Student: The target is a peptidase with this sequence: MYHPWREARKRSHLWIELVELPDDHRGCIRGNRVIISVDDPQSTRRCTLTHELVHDERRIFPADRVLRAREELRVERIAARRLIALERLVDALVWTRRTEEVAEELWVDVPMLVTLVQSLTDEERAWIDEQLHERGVA

The starting minibinder is: MDEELLDKKFDDLTKEELLEVADMIQEHSAEFNEAINGSIKKFKPPSDEELLKLLKKPKVRKAFEKNAKELKKEVRKKKKRRKKRKKKR

Folding the sequences together gives this model.
Amino acid sequence: MYHPWREARKRSHLWIELVELPDDHRGCIRGNRVIISVDDPQSTRRCTLTHELVHDERRIFPADRVLRAREELRVERIAARRLIALERLVDALVWTRRTEEVAEELWVDVPMLVTLVQSLTDEERAWIDEQLHERGVA
Amino acid sequence: MDEELLDKKFDDLTKEELLEVADMIQEHSAEFNEAINGSIKKFKPPSDEELLKLLKKPKVRKAFEKNAKELKKEVRKKKKRRKKRKKKR
């Protein structure tokens, strides 16, 4: 299982700051400083940390506003794939179809779950449907 | 996740097992994260060796044991939900 706090512990260049941030701001990375909202629950902090660790790895910070938005989406999609294994998504869907309950089961927030689901290919969606049918839920 | 490690007492865990359980707890609990990183809002995450030293401190060990027990309860609750759904087939 992916452990973003473990990954942060392995990166000796990083500093982590838990600070009060304005509403709708979850965190950012500036140099070697990972900034995370102190007011967020641990599941959201896991998602924010993972997102910023992907930024730390990629080090792509475009000056152009459109390219920055595209990079943010790509980073979030990579983070989603680390946090959510498709097999675990199927396991959660076996017992609930409520989005909030699925996110809680996967220890992620709802925006991260939505990002993962929206990124699924037709092939992955078909595989998920097949797995659910085999388990008697679809 | 090696959920069987949550059944072991602190003193029965090897160094590698302590780190594995600490990782699981750190992902689950903000309280434990604060215990190993201190109360300061800006910190460098501890290395594995530093974490093992911190776990010897009574306050940190107590947080570890408390949050390992809480995580074990959550794992058991999840398994109970899954069994209940199977029985309604």

Tutor: All structures and binding outcomes here are predictions, with no measurements behind them.

Student: Is F43P+K44V predicted to make it a weaker binder?

Tutor: Yes, far weaker, so both edits are dropped. Binder loop residue F43 lies against target W5, I16 and L18 and pairs backbones with I16, while binder K44 touches target W15 and hydrogen-bonds to the S12 and L14 backbones. The variant has no reliable bound structure. Proline's missing backbone NH could break the pairing, though K44V may contribute.

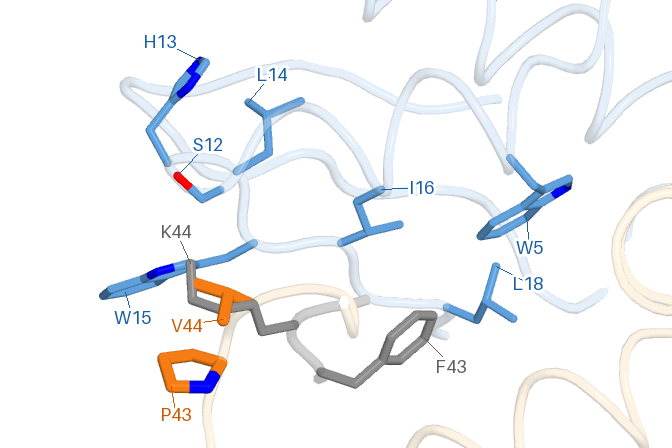
F43P+K44V, with old side chains gray, new ones orange, and target residues including W5, W15, I16 and L18 blue. Only one of the repeated predictions is pictured each time, with dashes for its possible hydrogen bonds; the text follows the consensus of the predictions, so the two can differ.

Student: Does the A30L variant hold the target more tightly?

Tutor: Yes, its predicted grip is far tighter, making it the best design so far. In binder helix 3, alanine hardly reaches target Q42 and R45, whereas leucine rests against R45, plausibly on arginine's hydrocarbon stretch. Binder E20 and E27 gain hydrogen bonds to target H3, although some backbone bonds disappear elsewhere.

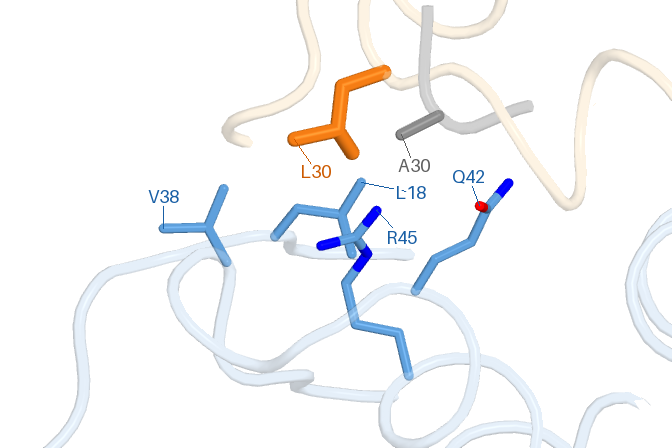
A30L beside target L18, V38, Q42 and R45.

Student: Will Q26S+H28F let the binder engage more strongly?

Tutor: Yes, more strongly in the prediction, and both edits stay. In binder helix 2, serine keeps glutamine's contact with target W5. Phenylalanine, like histidine, touches target Q42 and W107, but gives up a side-chain hydrogen bond to Q42. A less polar ring may suit that surface, though neither edit is isolated.

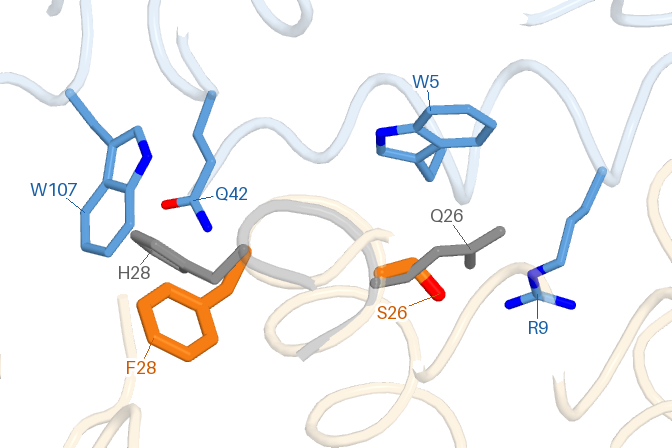
Q26S+H28F with target W5, R9, Q42 and W107.

Student: Is F28T+L30Y predicted to bind more strongly?

Tutor: No, it appears to bind far more weakly, and is discarded. Threonine no longer rests against target Q42. Tyrosine adds hydrogen bonds to target R45 and the D40 backbone, but binder I40 loses its packing and backbone pairing with target L18. Perhaps the bulkier ring displaces that loop.

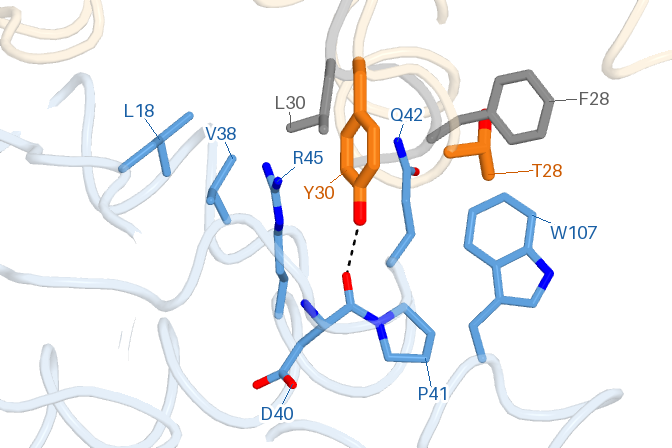
F28T+L30Y among target L18, D40, Q42, R45 and W107.

Student: Does S47T+R85K weaken predicted binding?

Tutor: No, it is essentially unchanged, and neither edit is kept. Binder loop position 47 only grazes target R9 either way. In helix 5, lysine preserves arginine's contact with target W95 and salt bridge to E101, adding a hydrogen bond to T96. Both swaps conserve the chemistry.

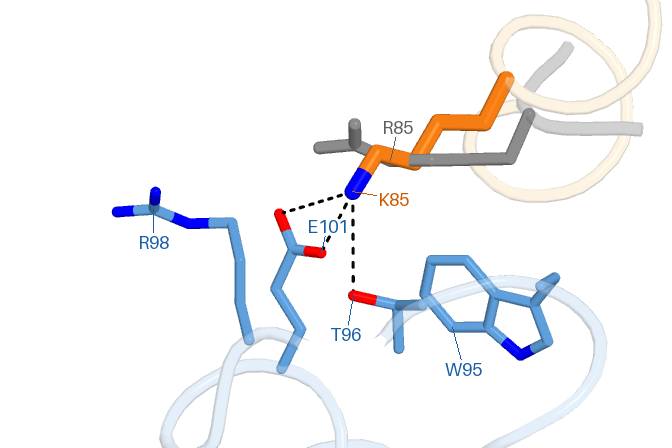
R85K near target W95, T96, R98 and E101.

Student: Does L30M+K41L hold on more tightly?

Tutor: Seemingly not; its modelled grip loosens, so it is set aside. Methionine reaches target L18 and V38 as well as R45, while binder loop position 41 stays marginal. However, binder E27 loses its hydrogen bond to target H3, and binder F28 leaves target W107, which may outweigh the added reach.

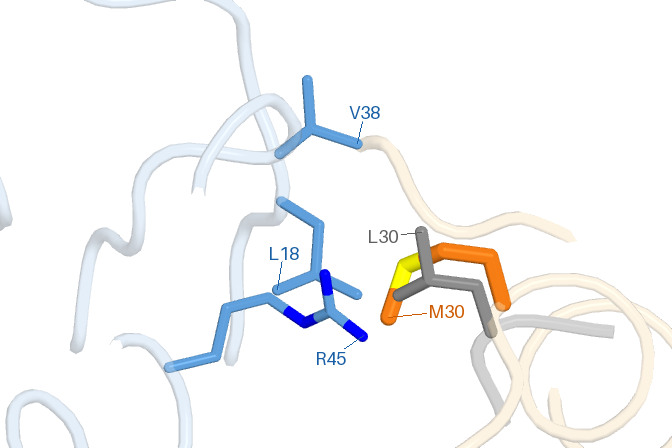
L30M beside target L18, V38 and R45.

Student: Will L30H+L71A engage the target more strongly?

Tutor: No, far less strongly by prediction, so both leucines stay. Binder L30 lies against target R45, and L71 in helix 5 only skims target W107. No dependable complex emerges for the variant. Polar histidine may replace leucine poorly, or alanine may undermine the binder's fold.

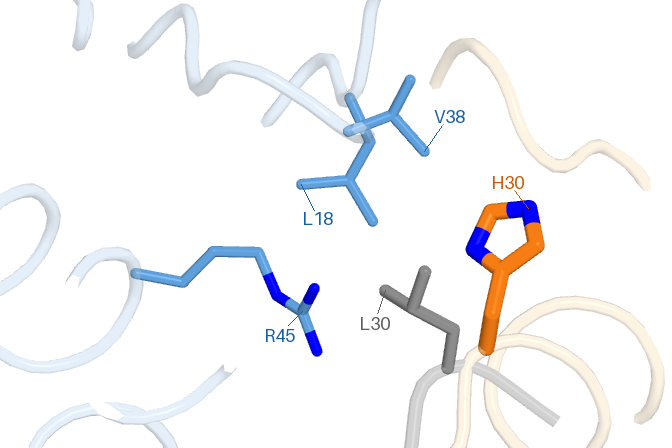
L30H with target L18, V38 and R45.

Student: Is E74F+K78L predicted to bind more strongly?

Tutor: Yes, it appears stronger and becomes the best design so far. In binder helix 5, E74 has no lasting target contact, whereas phenylalanine settles against target E104. Leucine keeps lysine's contact with E104 but loses the hydrogen bond to its backbone. Binder M24 also gains target M1, H3 and W107. Added packing and less negative charge near E104 may both help.

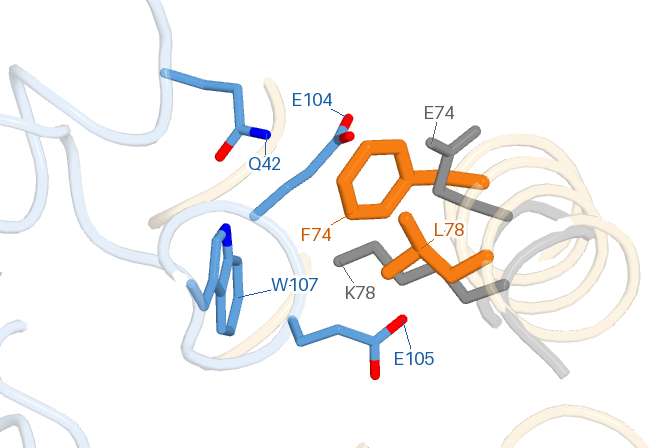
E74F+K78L near target Q42, E104, E105 and W107.

Student: Does F43I+R89K make a weaker binder?

Tutor: No, computed binding is about the same, and the edits are left out. Isoleucine loses target L18 but retains W5, I16 and the backbone pairing, suggesting that a ring is optional. At the binder's tail, lysine keeps the hydrogen bond to target V94's backbone and adds contact with W95.

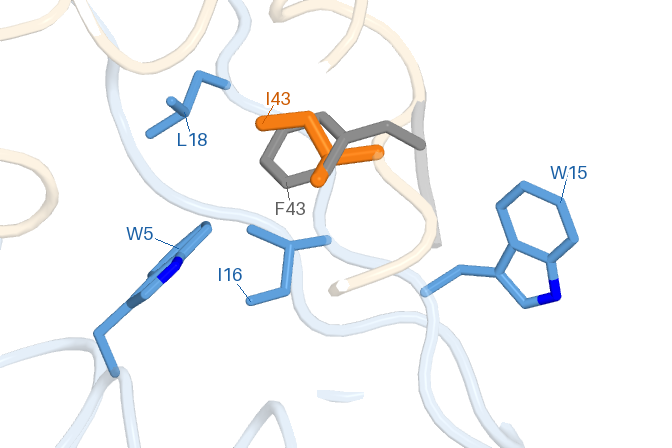
F43I with target W5, W15, I16 and L18.

Student: Does E27D+F28H grip more tightly?

Tutor: No, its predicted grip loosens, and it is dropped. The shorter aspartate keeps the salt bridge to target R46 but loses H3 and the hydrogen bond to W5's backbone. Histidine scarcely reaches target Q42, where phenylalanine rests. Either loss could matter.

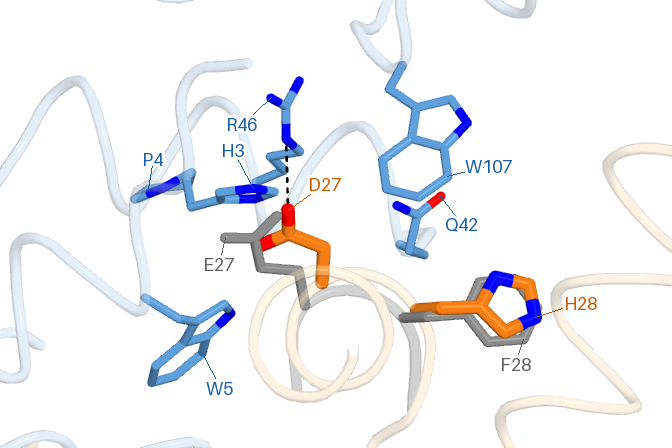
E27D+F28H among target H3, W5, Q42, R46 and W107.

Student: Will S26Q+P46F strengthen engagement?

Tutor: No, it is expected to weaken, so neither edit stays. Glutamine still touches target W5 but lacks the hydrogen bond serine now makes there. In the binder's loop, phenylalanine largely loses proline's contact with target R9, perhaps because proline's rigidity holds that segment in place.

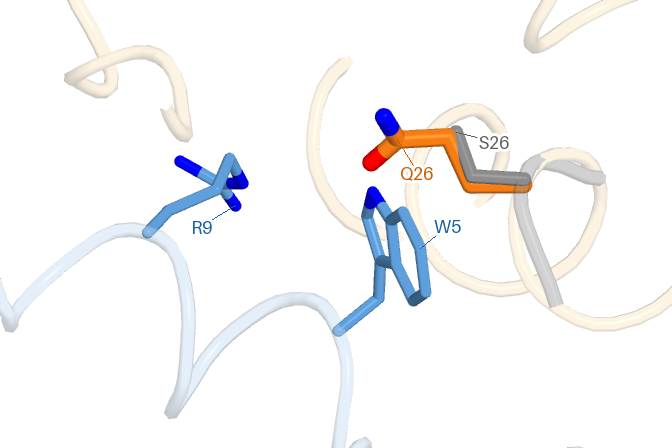
S26Q beside target W5 and R9.

Student: Is I40L predicted to bind more strongly?

Tutor: No, it appears comparable, and I40 remains. At this binder loop position, both residues lean on target L18 and pair with its backbone, so the side chain's branch point seems unimportant.

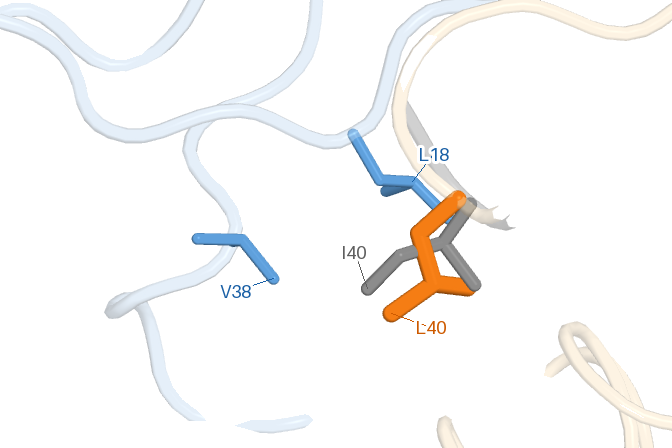
I40L beside target L18 and V38.

Student: Does F74Q weaken binding?

Tutor: Yes, predicted binding is weaker, so F74 stays. Glutamine loses the contact with target E104 and only brushes Q42. This round isolates binder position 74, suggesting that the large nonpolar ring contributes something beyond removing the original charge.

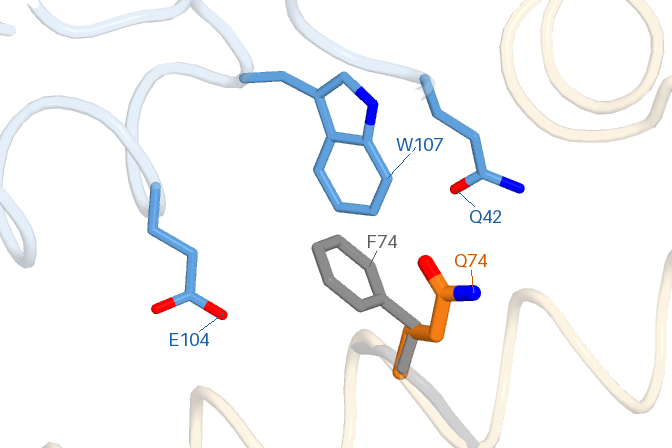
F74Q with target Q42, E104 and W107.

Student: Does K44R+R85K hold on more tightly?

Tutor: Seemingly not; its modelled grip stays similar, and it isn't adopted. Binder R44 retains target W15 and the hydrogen bond to S12's backbone, losing the one to L14. Binder K85 loses target W95 but still bridges to E101. Both positions stay positive, which may explain the tolerance.

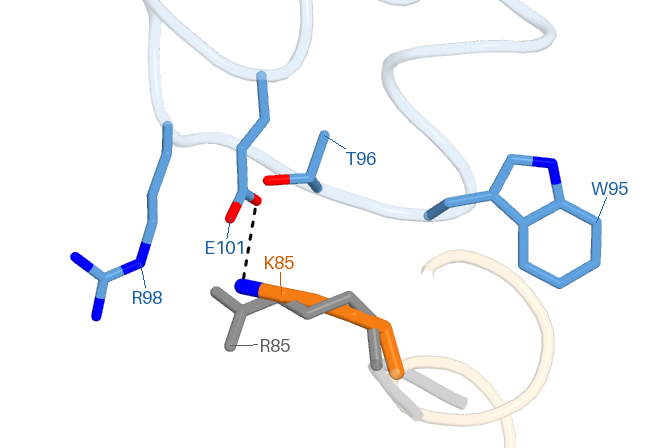
R85K beside target W95, T96, R98 and E101.

Student: Will E20Q+F28I let the binder engage more strongly?

Tutor: No, less strongly in the prediction, so both edits go. In binder helix 2, glutamine loses glutamate's packing and hydrogen bond with target H3. Isoleucine keeps target Q42 and adds W107, but binder E27 loses its bond to target W5's backbone. The edits' effects can't be separated.

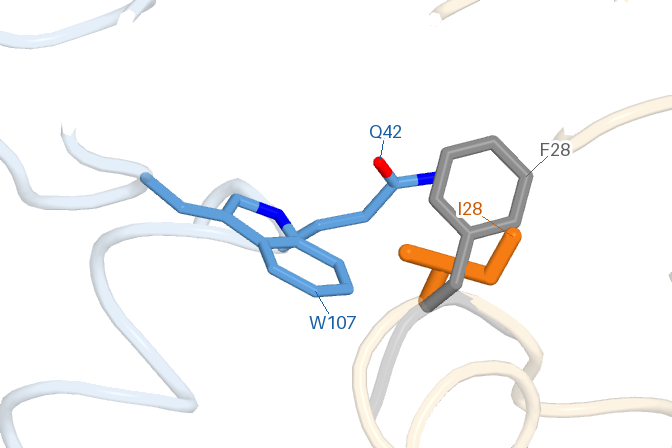
F28I near target Q42 and W107.

Student: Is F43W+R82V predicted to bind more strongly?

Tutor: No, it appears weaker and is discarded. Tryptophan keeps phenylalanine's contacts, though binder N33 parts from target W5. In helix 5, valine still touches target W95 but cannot form arginine's salt bridge to E105. Extra bulk or lost charge could be responsible.

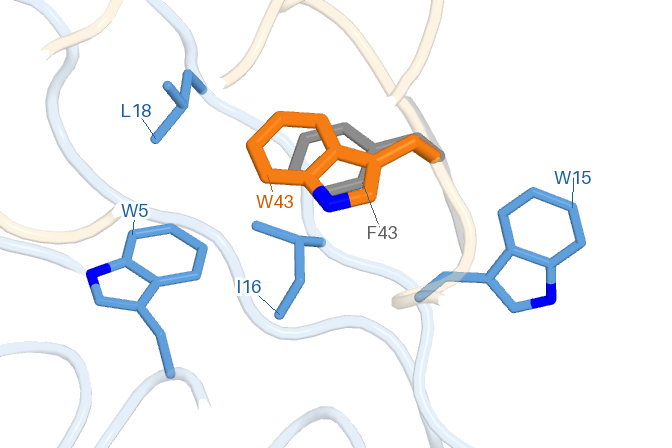
F43W with target W5, W15, I16 and L18.

Student: Does R85Y make this a weaker binder?

Tutor: No, computed binding is about unchanged, and R85 stays. Tyrosine keeps target W95, trades the E101 salt bridge for a hydrogen bond, and lies against T96 and E101. It also removes a positive charge near target R98, so gains and losses may cancel.

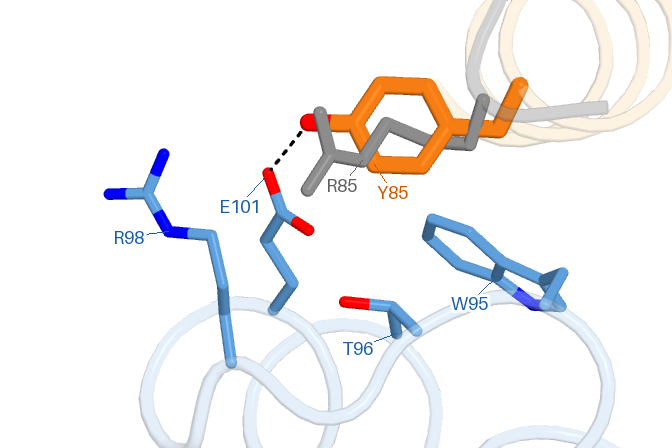
R85Y near target W95, T96, R98 and E101.

Student: Does M24R+E27R hold the target more tightly?

Tutor: No, its predicted grip is far looser, and it is rejected. In binder helix 2, M24 touches target M1, H3 and W107. Binder E27 nestles among target H3, P4, W5 and W107 and forms a salt bridge to R46. The variant has no trustworthy bound arrangement, but repulsion from R46 and lost methionine packing are plausible causes.

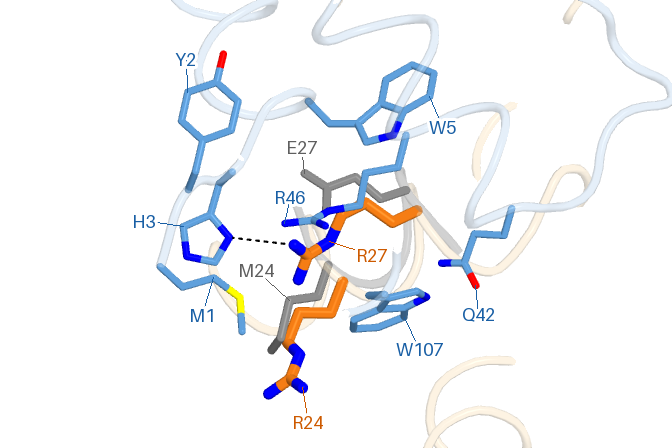
M24R+E27R among target M1, H3, W5, R46 and W107.

Student: Which design is best overall?

Tutor: The one carrying Q26S+H28F+A30L+E74F+K78L, predicted to bind far more strongly than the start: MDEELLDKKFDDLTKEELLEVADMISEFSLEFNEAINGSIKKFKPPSDEELLKLLKKPKVRKAFEKNAKELKKFVRKLKKRRKKRKKKR

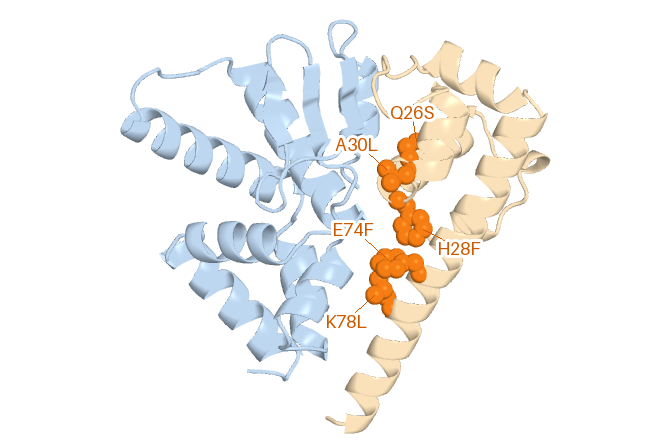
The whole final complex, with the target pale blue, the binder pale orange and side chains that differ from the start as orange spheres.

Student: What does this target want from a binder?

Tutor: The predictions favor nonpolar side chains against its long charged residues: binder L30 on target R45 and nearby V38, and binder F74 on target E104. Single edits support both. Paired edits favor a small polar S26 at target W5, aromatic F28 at target Q42, nonpolar L78 at target E104, and acidic E27 facing target R46. They also favor keeping the binder loop paired with the target strand at I16 and L18, with isoleucine or leucine at position 40 and phenylalanine or isoleucine at 43. Binder position 85 tolerates arginine, lysine or tyrosine.

The warnings from paired edits are less certain. In the binder, the predictions disfavor proline or tryptophan at 43, a shortened or positive residue at 27, and tyrosine, histidine or methionine at 30. They likewise argue against giving up E20, M24, F28, P46 or R82.